The starting design was a 63-residue minibinder against aminodeoxychorismate synthase, subunit II. All structures and binding outcomes described here were predicted by computer, not measured.

Target sequence: MLLMIDNYDSFTYNLYQYFCELGVEVKVVRNDEIDIVGIEALNPSHLVISPGPCTPNEAGISLEAIKYFASKLPILGVCLGHQSIAQVFGGDVVRAKKVMHGKTSAITHTSRSVFKGLNNPLTVTRYHSLIVKKETLPECFEVTAWTETESGDMDEIMGFCHKSLPIEGVQFHPESILTEQGHEILRNFIQK

Starting design: NLREERLEYYLSMMYLMEKGYMAPLSDELFDKQVREDVEFYKRLGFTEEEIDERLARYFEEHQ

Predicted complex (target, then binder):
Amino acid sequence: MLLMIDNYDSFTYNLYQYFCELGVEVKVVRNDEIDIVGIEALNPSHLVISPGPCTPNEAGISLEAIKYFASKLPILGVCLGHQSIAQVFGGDVVRAKKVMHGKTSAITHTSRSVFKGLNNPLTVTRYHSLIVKKETLPECFEVTAWTETESGDMDEIMGFCHKSLPIEGVQFHPESILTEQGHEILRNFIQK
Amino acid sequence: NLREERLEYYLSMMYLMEKGYMAPLSDELFDKQVREDVEFYKRLGFTEEEIDERLARYFEEHQ
Repeated sequence: MLLMIDNYDSFTYNLYQYFCELGVEVKVVRNDEIDIVGIEALNPSHLVISPGPCTPNEAGISLEAIKYFASKLPILGVCLGHQSIAQVFGGDVVRAKKVMHGKTSAITHTSRSVFKGLNNPLTVTRYHSLIVKKETLPECFEVTAWTETESGDMDEIMGFCHKSLPIEGVQFHPESILTEQGHEILRNFIQK
Repeated sequence: NLREERLEYYLSMMYLMEKGYMAPLSDELFDKQVREDVEFYKRLGFTEEEIDERLARYFEEHQ
């Protein structure tokens, strides 16, 4: 059973629906309705931290759950969840120079982890006002996806994974129909 | 003003859903989502009328 921590996102059930379409049993609980003991009692096989408003500091149990379960089970963070994972490990979450209000972007990726076997570049849907400051990404993570400047340099991190633990995040929304291969991204996660 | 940030997030997500950024939910999941969202924002102190009015204004401004 995959446990999804809902950060009061309005797309939580779209993400839920995508996992269900992959044949996964999913349970959704809100970030203020469960504690670590409760999560342990559910005995999940995977943990997903949803998108949501505000910052990681306002995401209920999310930061504590990431910290506690990072060595115990696979974790995927989406948007706010991606930012929350980076923050737990010492990265800085800051305002983006350009707020994304529901646009698509081409991202370049490493074809590793959740990006295994996917188109490169990949078109993804973005909605966020915050980013992980790339200079502060903890050394225990490697960047798996990014946007590029016009000169081809890395602009913003769009995905990262832990070098030794099955912990990763994506800044974009795989549950959007405008994100290419969104189901495949999630399938690559559940196969960990 | 976290309360306002949360509502603005909701309005923007509803706009994206209306513009077709997400696949349709089943009727059951859609009803569940709407009910849970409205209950949450009312708990934050917004009235249902305020939510509806803010949503209509958001859609008008982002056409």

The binder's first helix lay across target Pro53, Phe11 and Tyr127. The following loop hydrogen-bonded through its backbone to target Asn14, Gln17, Ser176 and Ile177, and the second helix covered target Tyr13 and Tyr8. Each round altered the working design, the best so far, and substitutions were kept only where stated.

## Round 1

Together, p.Arg6Lys and p.Asp37Asn gave a predicted loss. In the first helix, Lys6 replaced a hydrogen bond to the target's Glu58 backbone with a salt bridge, while Asn37 in the second remained peripheral. Binder Tyr9 lost its bond to target Gly52, which may have contributed.

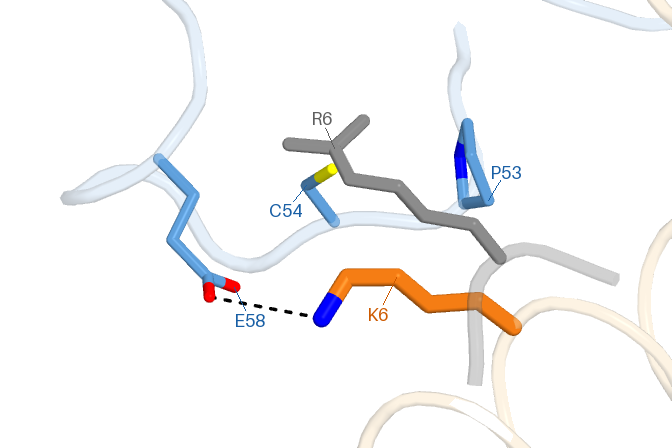
p.Arg6Lys (old side chain gray, new orange) beside target Pro53, Cys54 and Glu58 (blue). Throughout, dashed lines are the polar contacts of just the one model drawn; some don't hold up in repeat predictions, and the text doesn't count them.

## Round 2

The substitutions p.Arg6Gln and p.Tyr9Met were expected to hurt greatly. Gln6 stayed against target Pro53 and Cys54, but Met9 lost the tyrosine's packing and its hydrogen bonds to target Asp9 and Gly52. Removing that ring and hydroxyl was the likelier cause.

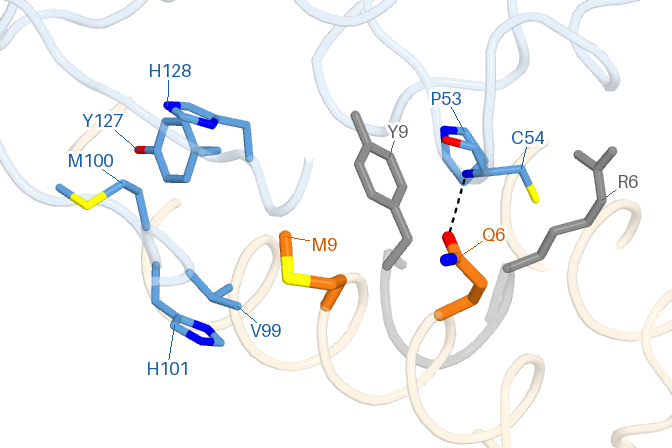
p.Tyr9Met and p.Arg6Gln near target Pro53, Cys54 and Tyr127.

## Round 3

Combining p.Leu2Phe with p.Leu29Tyr produced a large predicted loss. Phe2, near the binder's N-terminus, kept the same partners. In the second helix, Tyr29 retained target Tyr13 but lost Tyr16, suggesting a poorer fit than leucine.

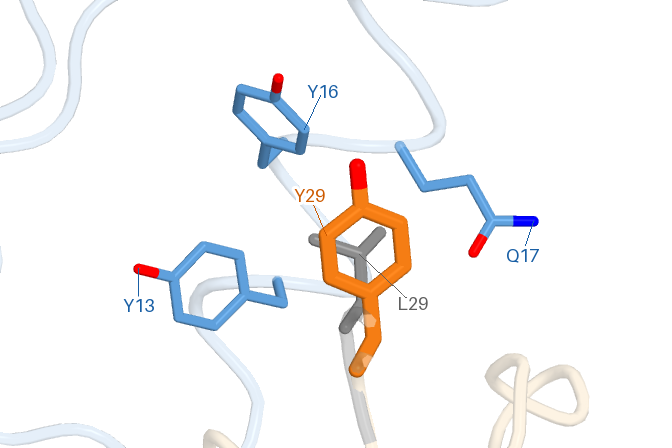
p.Leu29Tyr with target Tyr13, Tyr16 and Gln17.

## Round 4

With p.Tyr21Val and p.Glu36Asp, predicted binding was essentially unchanged. Val21 lost a hydrogen bond to target Gly102 but preserved the loop's backbone bonds. The shorter Asp36 gave up a salt bridge to target Arg30 and a bond to Tyr13, so neither original side chain appeared essential.

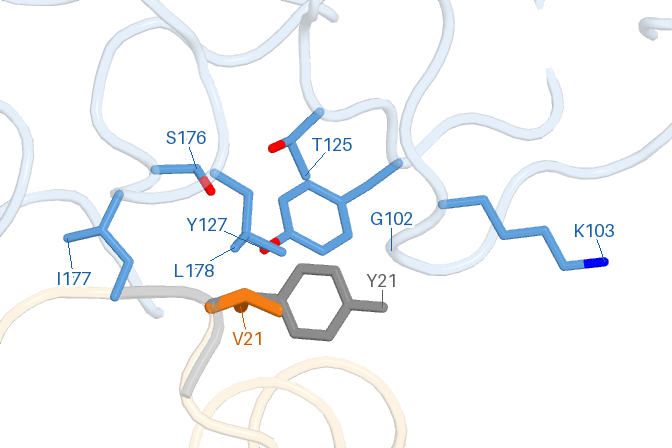
p.Tyr21Val among target Gly102, Tyr127, Ser176 and Leu178.

## Round 5

The pair p.Met17Arg and p.Asp37Asn brought a predicted gain and entered the working design. Like methionine, Arg17 in the first helix rested on target Phe11, but its polar tip added hydrogen bonds to target Asn14 and the Ser10 backbone. Asn37 now bonded to the target's Asp9 backbone. Either substitution could have supplied the benefit.

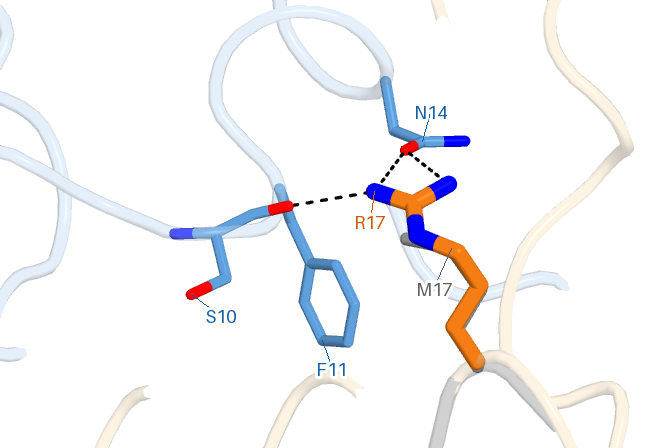
p.Met17Arg beside target Ser10, Phe11 and Asn14.

## Round 6

Introducing p.Leu16Phe and p.Leu29Val was expected to hurt. Phe16 in the first helix added contact with target His101, whereas the shorter Val29 no longer reached target Tyr16. Thinner packing against that target helix may have outweighed the addition.

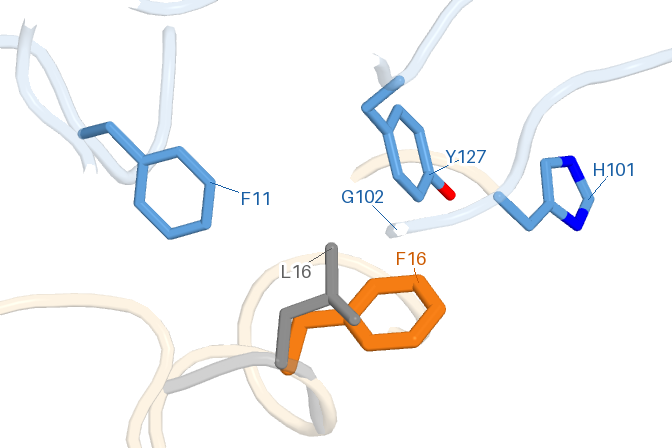
p.Leu16Phe near target His101, Gly102 and Tyr127.

## Round 7

For p.Arg6Phe with p.Ala23Glu, the outcome was a predicted loss. Phe6 still lay against target Pro53 and Cys54 but could not hydrogen-bond to Glu58. Glu23 kept its backbone bond and reached target Ile177, although it also put a charge beside that nonpolar residue, a possible cost.

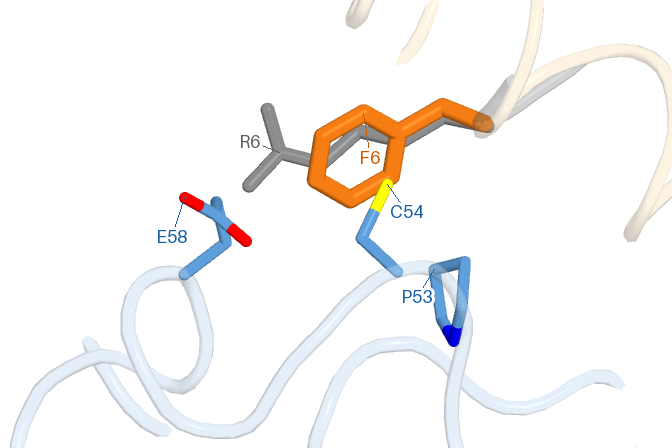
p.Arg6Phe with target Pro53, Cys54 and Glu58.

## Round 8

Pairing p.Leu16Phe with p.Arg17Tyr led to a predicted loss. Phe16 spread onto target Phe11, Thr125 and Leu178, but Tyr17 lacked arginine's bonds to target Ser10 and Asn14. Broader aromatic packing apparently did not compensate.

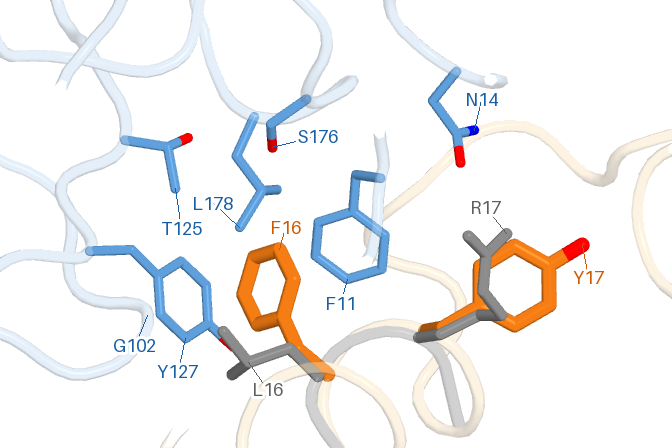
p.Leu16Phe and p.Arg17Tyr among target Phe11, Asn14, Tyr127 and Leu178.

## Round 9

In the second helix, p.Lys32Arg and p.Arg43Glu were expected to hurt severely. Arg32 added a hydrogen bond to target Tyr13. Glu43, however, lost both the bond to target Tyr8 and the salt bridge to target Asp32. Reversing the charge near that aspartate plausibly mattered.

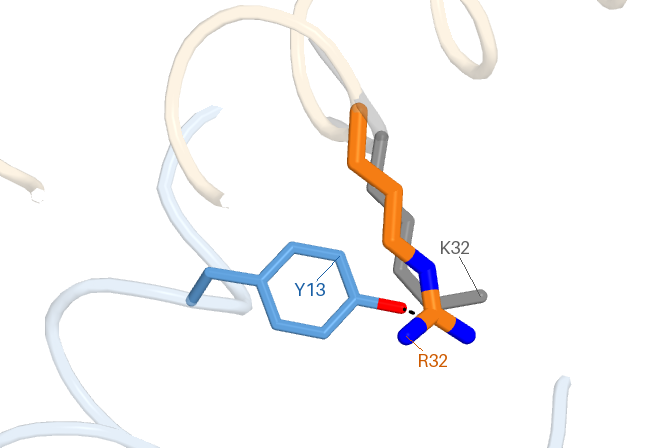
p.Lys32Arg beside target Tyr13.

## Round 10

The substitutions p.Met22His and p.Lys32Arg gave a large predicted loss. In the loop, His22 exchanged target Ser176 for Tyr127, while Arg32 simply stayed on target Tyr13. Binder Arg17 lost both hydrogen bonds, suggesting that replacing the flexible methionine disturbed its surroundings.

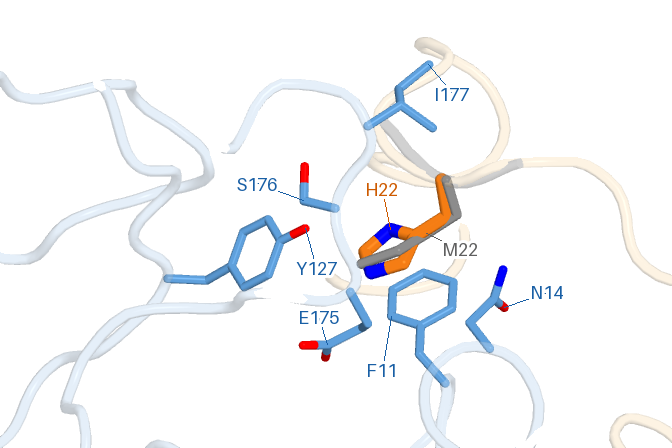
p.Met22His among target Phe11, Asn14, Tyr127 and Glu175.

## Round 11

Together, p.Leu2Ile and p.Gly20Phe were expected to hurt considerably. Ile2 lost target Cys54, and Phe20, like glycine, only grazed target Ile177. These contacts hardly explained so large an effect, though the loop may need glycine's backbone freedom.

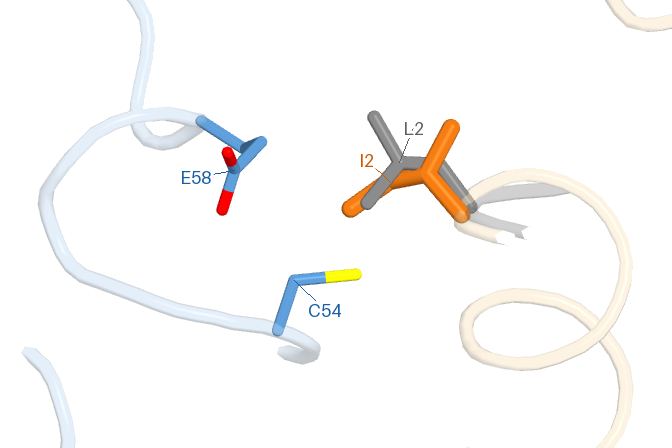
p.Leu2Ile near target Cys54 and Glu58.

## Round 12

Combining p.Arg6Lys with p.Tyr21Ile was expected to help, and both were carried forward. Ile21 traded target Gly102 and Leu178 for hydrophobic contact with Phe11, keeping its backbone bonds. Lys6 retained its packing without arginine's hydrogen bond, and binder Glu39 gained a salt bridge to target Arg30. Since Lys6 had accompanied a loss in round 1, Ile21 was a plausible contributor, but it was not tested alone.

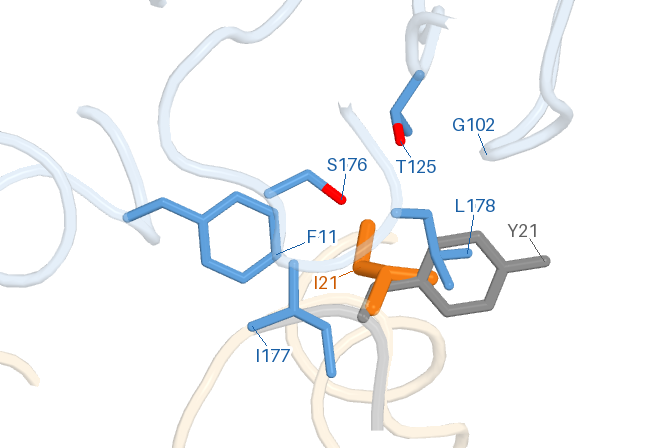
p.Tyr21Ile with target Phe11, Thr125, Ser176 and Ile177.

## Round 13

With p.Met13Arg and p.Lys32Pro, the predicted loss was large. The binder could not be placed reliably, leaving its new contacts unknown. Arginine may have been unsuitable where methionine had met target Phe11 and Tyr127, and proline may have distorted the second helix.

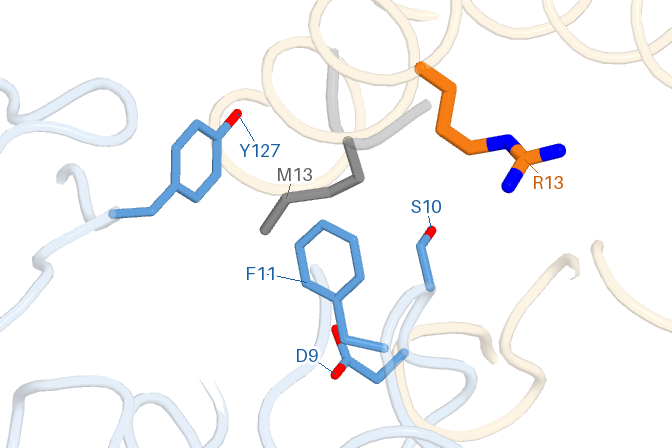
p.Met13Arg, overlaid on the working design's pose, near target Ser10, Phe11 and Tyr127.

## Round 14

The pair p.Met13Tyr and p.Met22Tyr was expected to hurt markedly. Binder Tyr13 left target Tyr127 and bonded to Asn14, while binder Tyr22 kept methionine's partners. Binder Arg17 lost all its target contacts, so the two rings may have crowded it out.

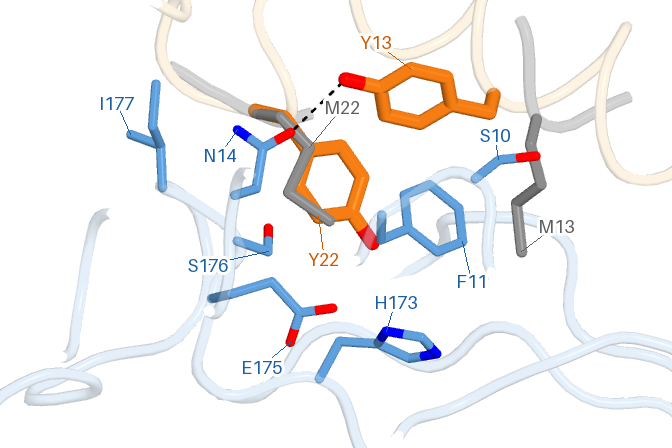
p.Met22Tyr and p.Met13Tyr around target Ser10, Phe11, Asn14 and Glu175.

## Round 15

Introducing p.Leu2Phe and p.Gly20Ala resulted in a large predicted loss. Phe2 regained target Cys54 and Glu58, which Leu2 had by then released, and Ala20 remained marginal. The salt bridge from binder Glu39 disappeared, but the contacts offered no clear explanation. Both positions had also been altered in earlier large losses.

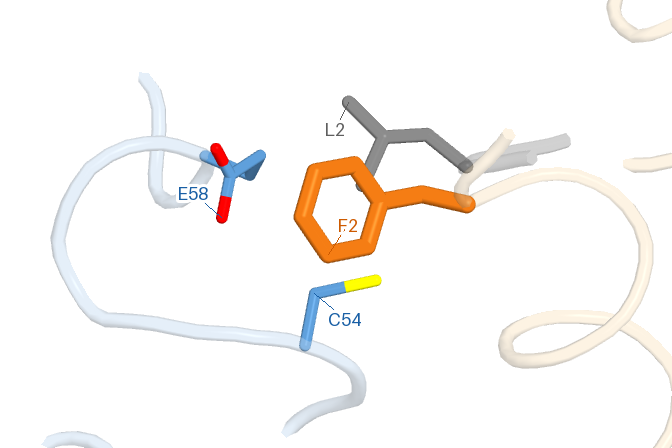
p.Leu2Phe beside target Cys54 and Glu58.

## Round 16

The substitutions p.Lys6Glu and p.Leu25Glu were expected to hurt greatly. Glu6 kept lysine's packing, but Glu25 in the loop left target Tyr13 and sat near target Glu21. Repulsion between these acids probably contributed, as may the loss of binder Arg17's hydrogen bonds.

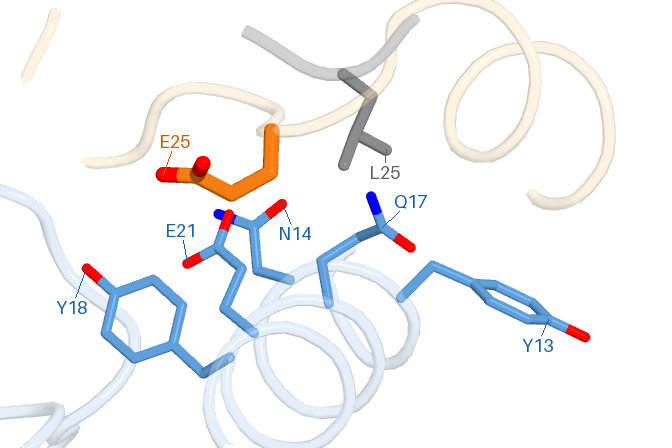
p.Leu25Glu with target Tyr13, Asn14, Gln17 and Glu21.

## Round 17

For p.Ile21Ser with p.Gln33Tyr, there was a steep predicted loss, and no dependable model of the complex emerged. Serine would offer target Phe11 little nonpolar surface. Tyrosine in the second helix probably could not reproduce glutamine's bonds to the target backbone at Asp9, Thr12 and Tyr13.

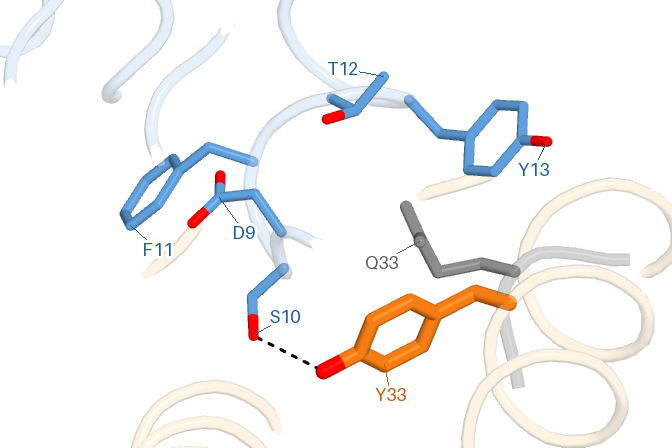
p.Gln33Tyr near target Asp9, Ser10, Thr12 and Tyr13.

## Round 18

Pairing p.Met13Ala with p.Glu36Ile yielded a predicted gain, and both were kept. Ala13 lost target Ser10 but still touched Phe11 and Tyr127, adding a backbone hydrogen bond to the latter. Ile36 gave up a bond to target Tyr13, extended its packing to Tyr8 and removed a negative charge near target Asp6. A closer fit and reduced repulsion may both have contributed.

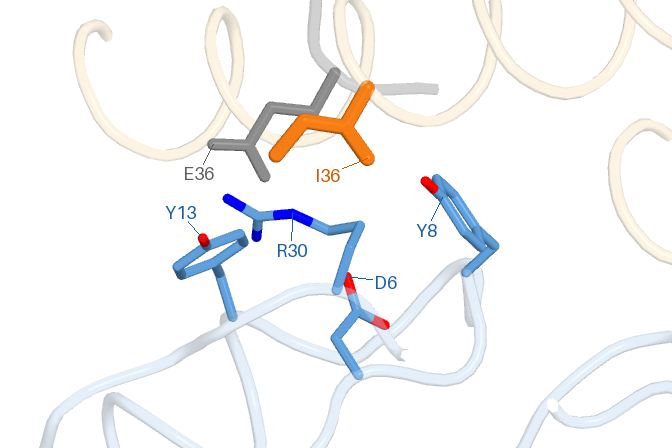
p.Glu36Ile among target Asp6, Tyr8, Tyr13 and Arg30.

## Final design

The round 18 design was the best overall, with a large predicted gain over the start. It carried p.Arg6Lys, p.Met13Ala, p.Met17Arg, p.Tyr21Ile, p.Glu36Ile and p.Asp37Asn.

Final sequence: NLREEKLEYYLSAMYLREKGIMAPLSDELFDKQVRINVEFYKRLGFTEEEIDERLARYFEEHQ

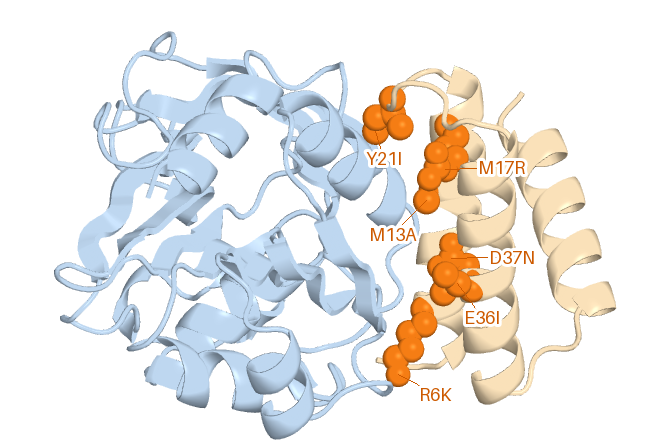
The final complex, with the target pale blue, the binder pale orange and substituted side chains as orange spheres.

Because substitutions came in pairs, preferences at single positions remain inferences. Around target Phe11 and Tyr127, the predictions favored a binder with tyrosine at 9, a small residue at 13, hydrogen-bonding arginine at 17, and nonaromatic, hydrophobic Leu16, Ile21 and Met22. Along target Tyr13 and Tyr8, they favored nonpolar binder residues Leu25, Leu29 and Ile36, with the amides Gln33 and Asn37 bonding to the target backbone. Positive charges at binder positions 6 and 43 complemented target Glu58 and Asp32.

The predictions argued against acids at binder positions 6, 25 and 43, added aromatic bulk around target Phe11, proline in the second helix, and replacement of binder Leu2 or Gly20.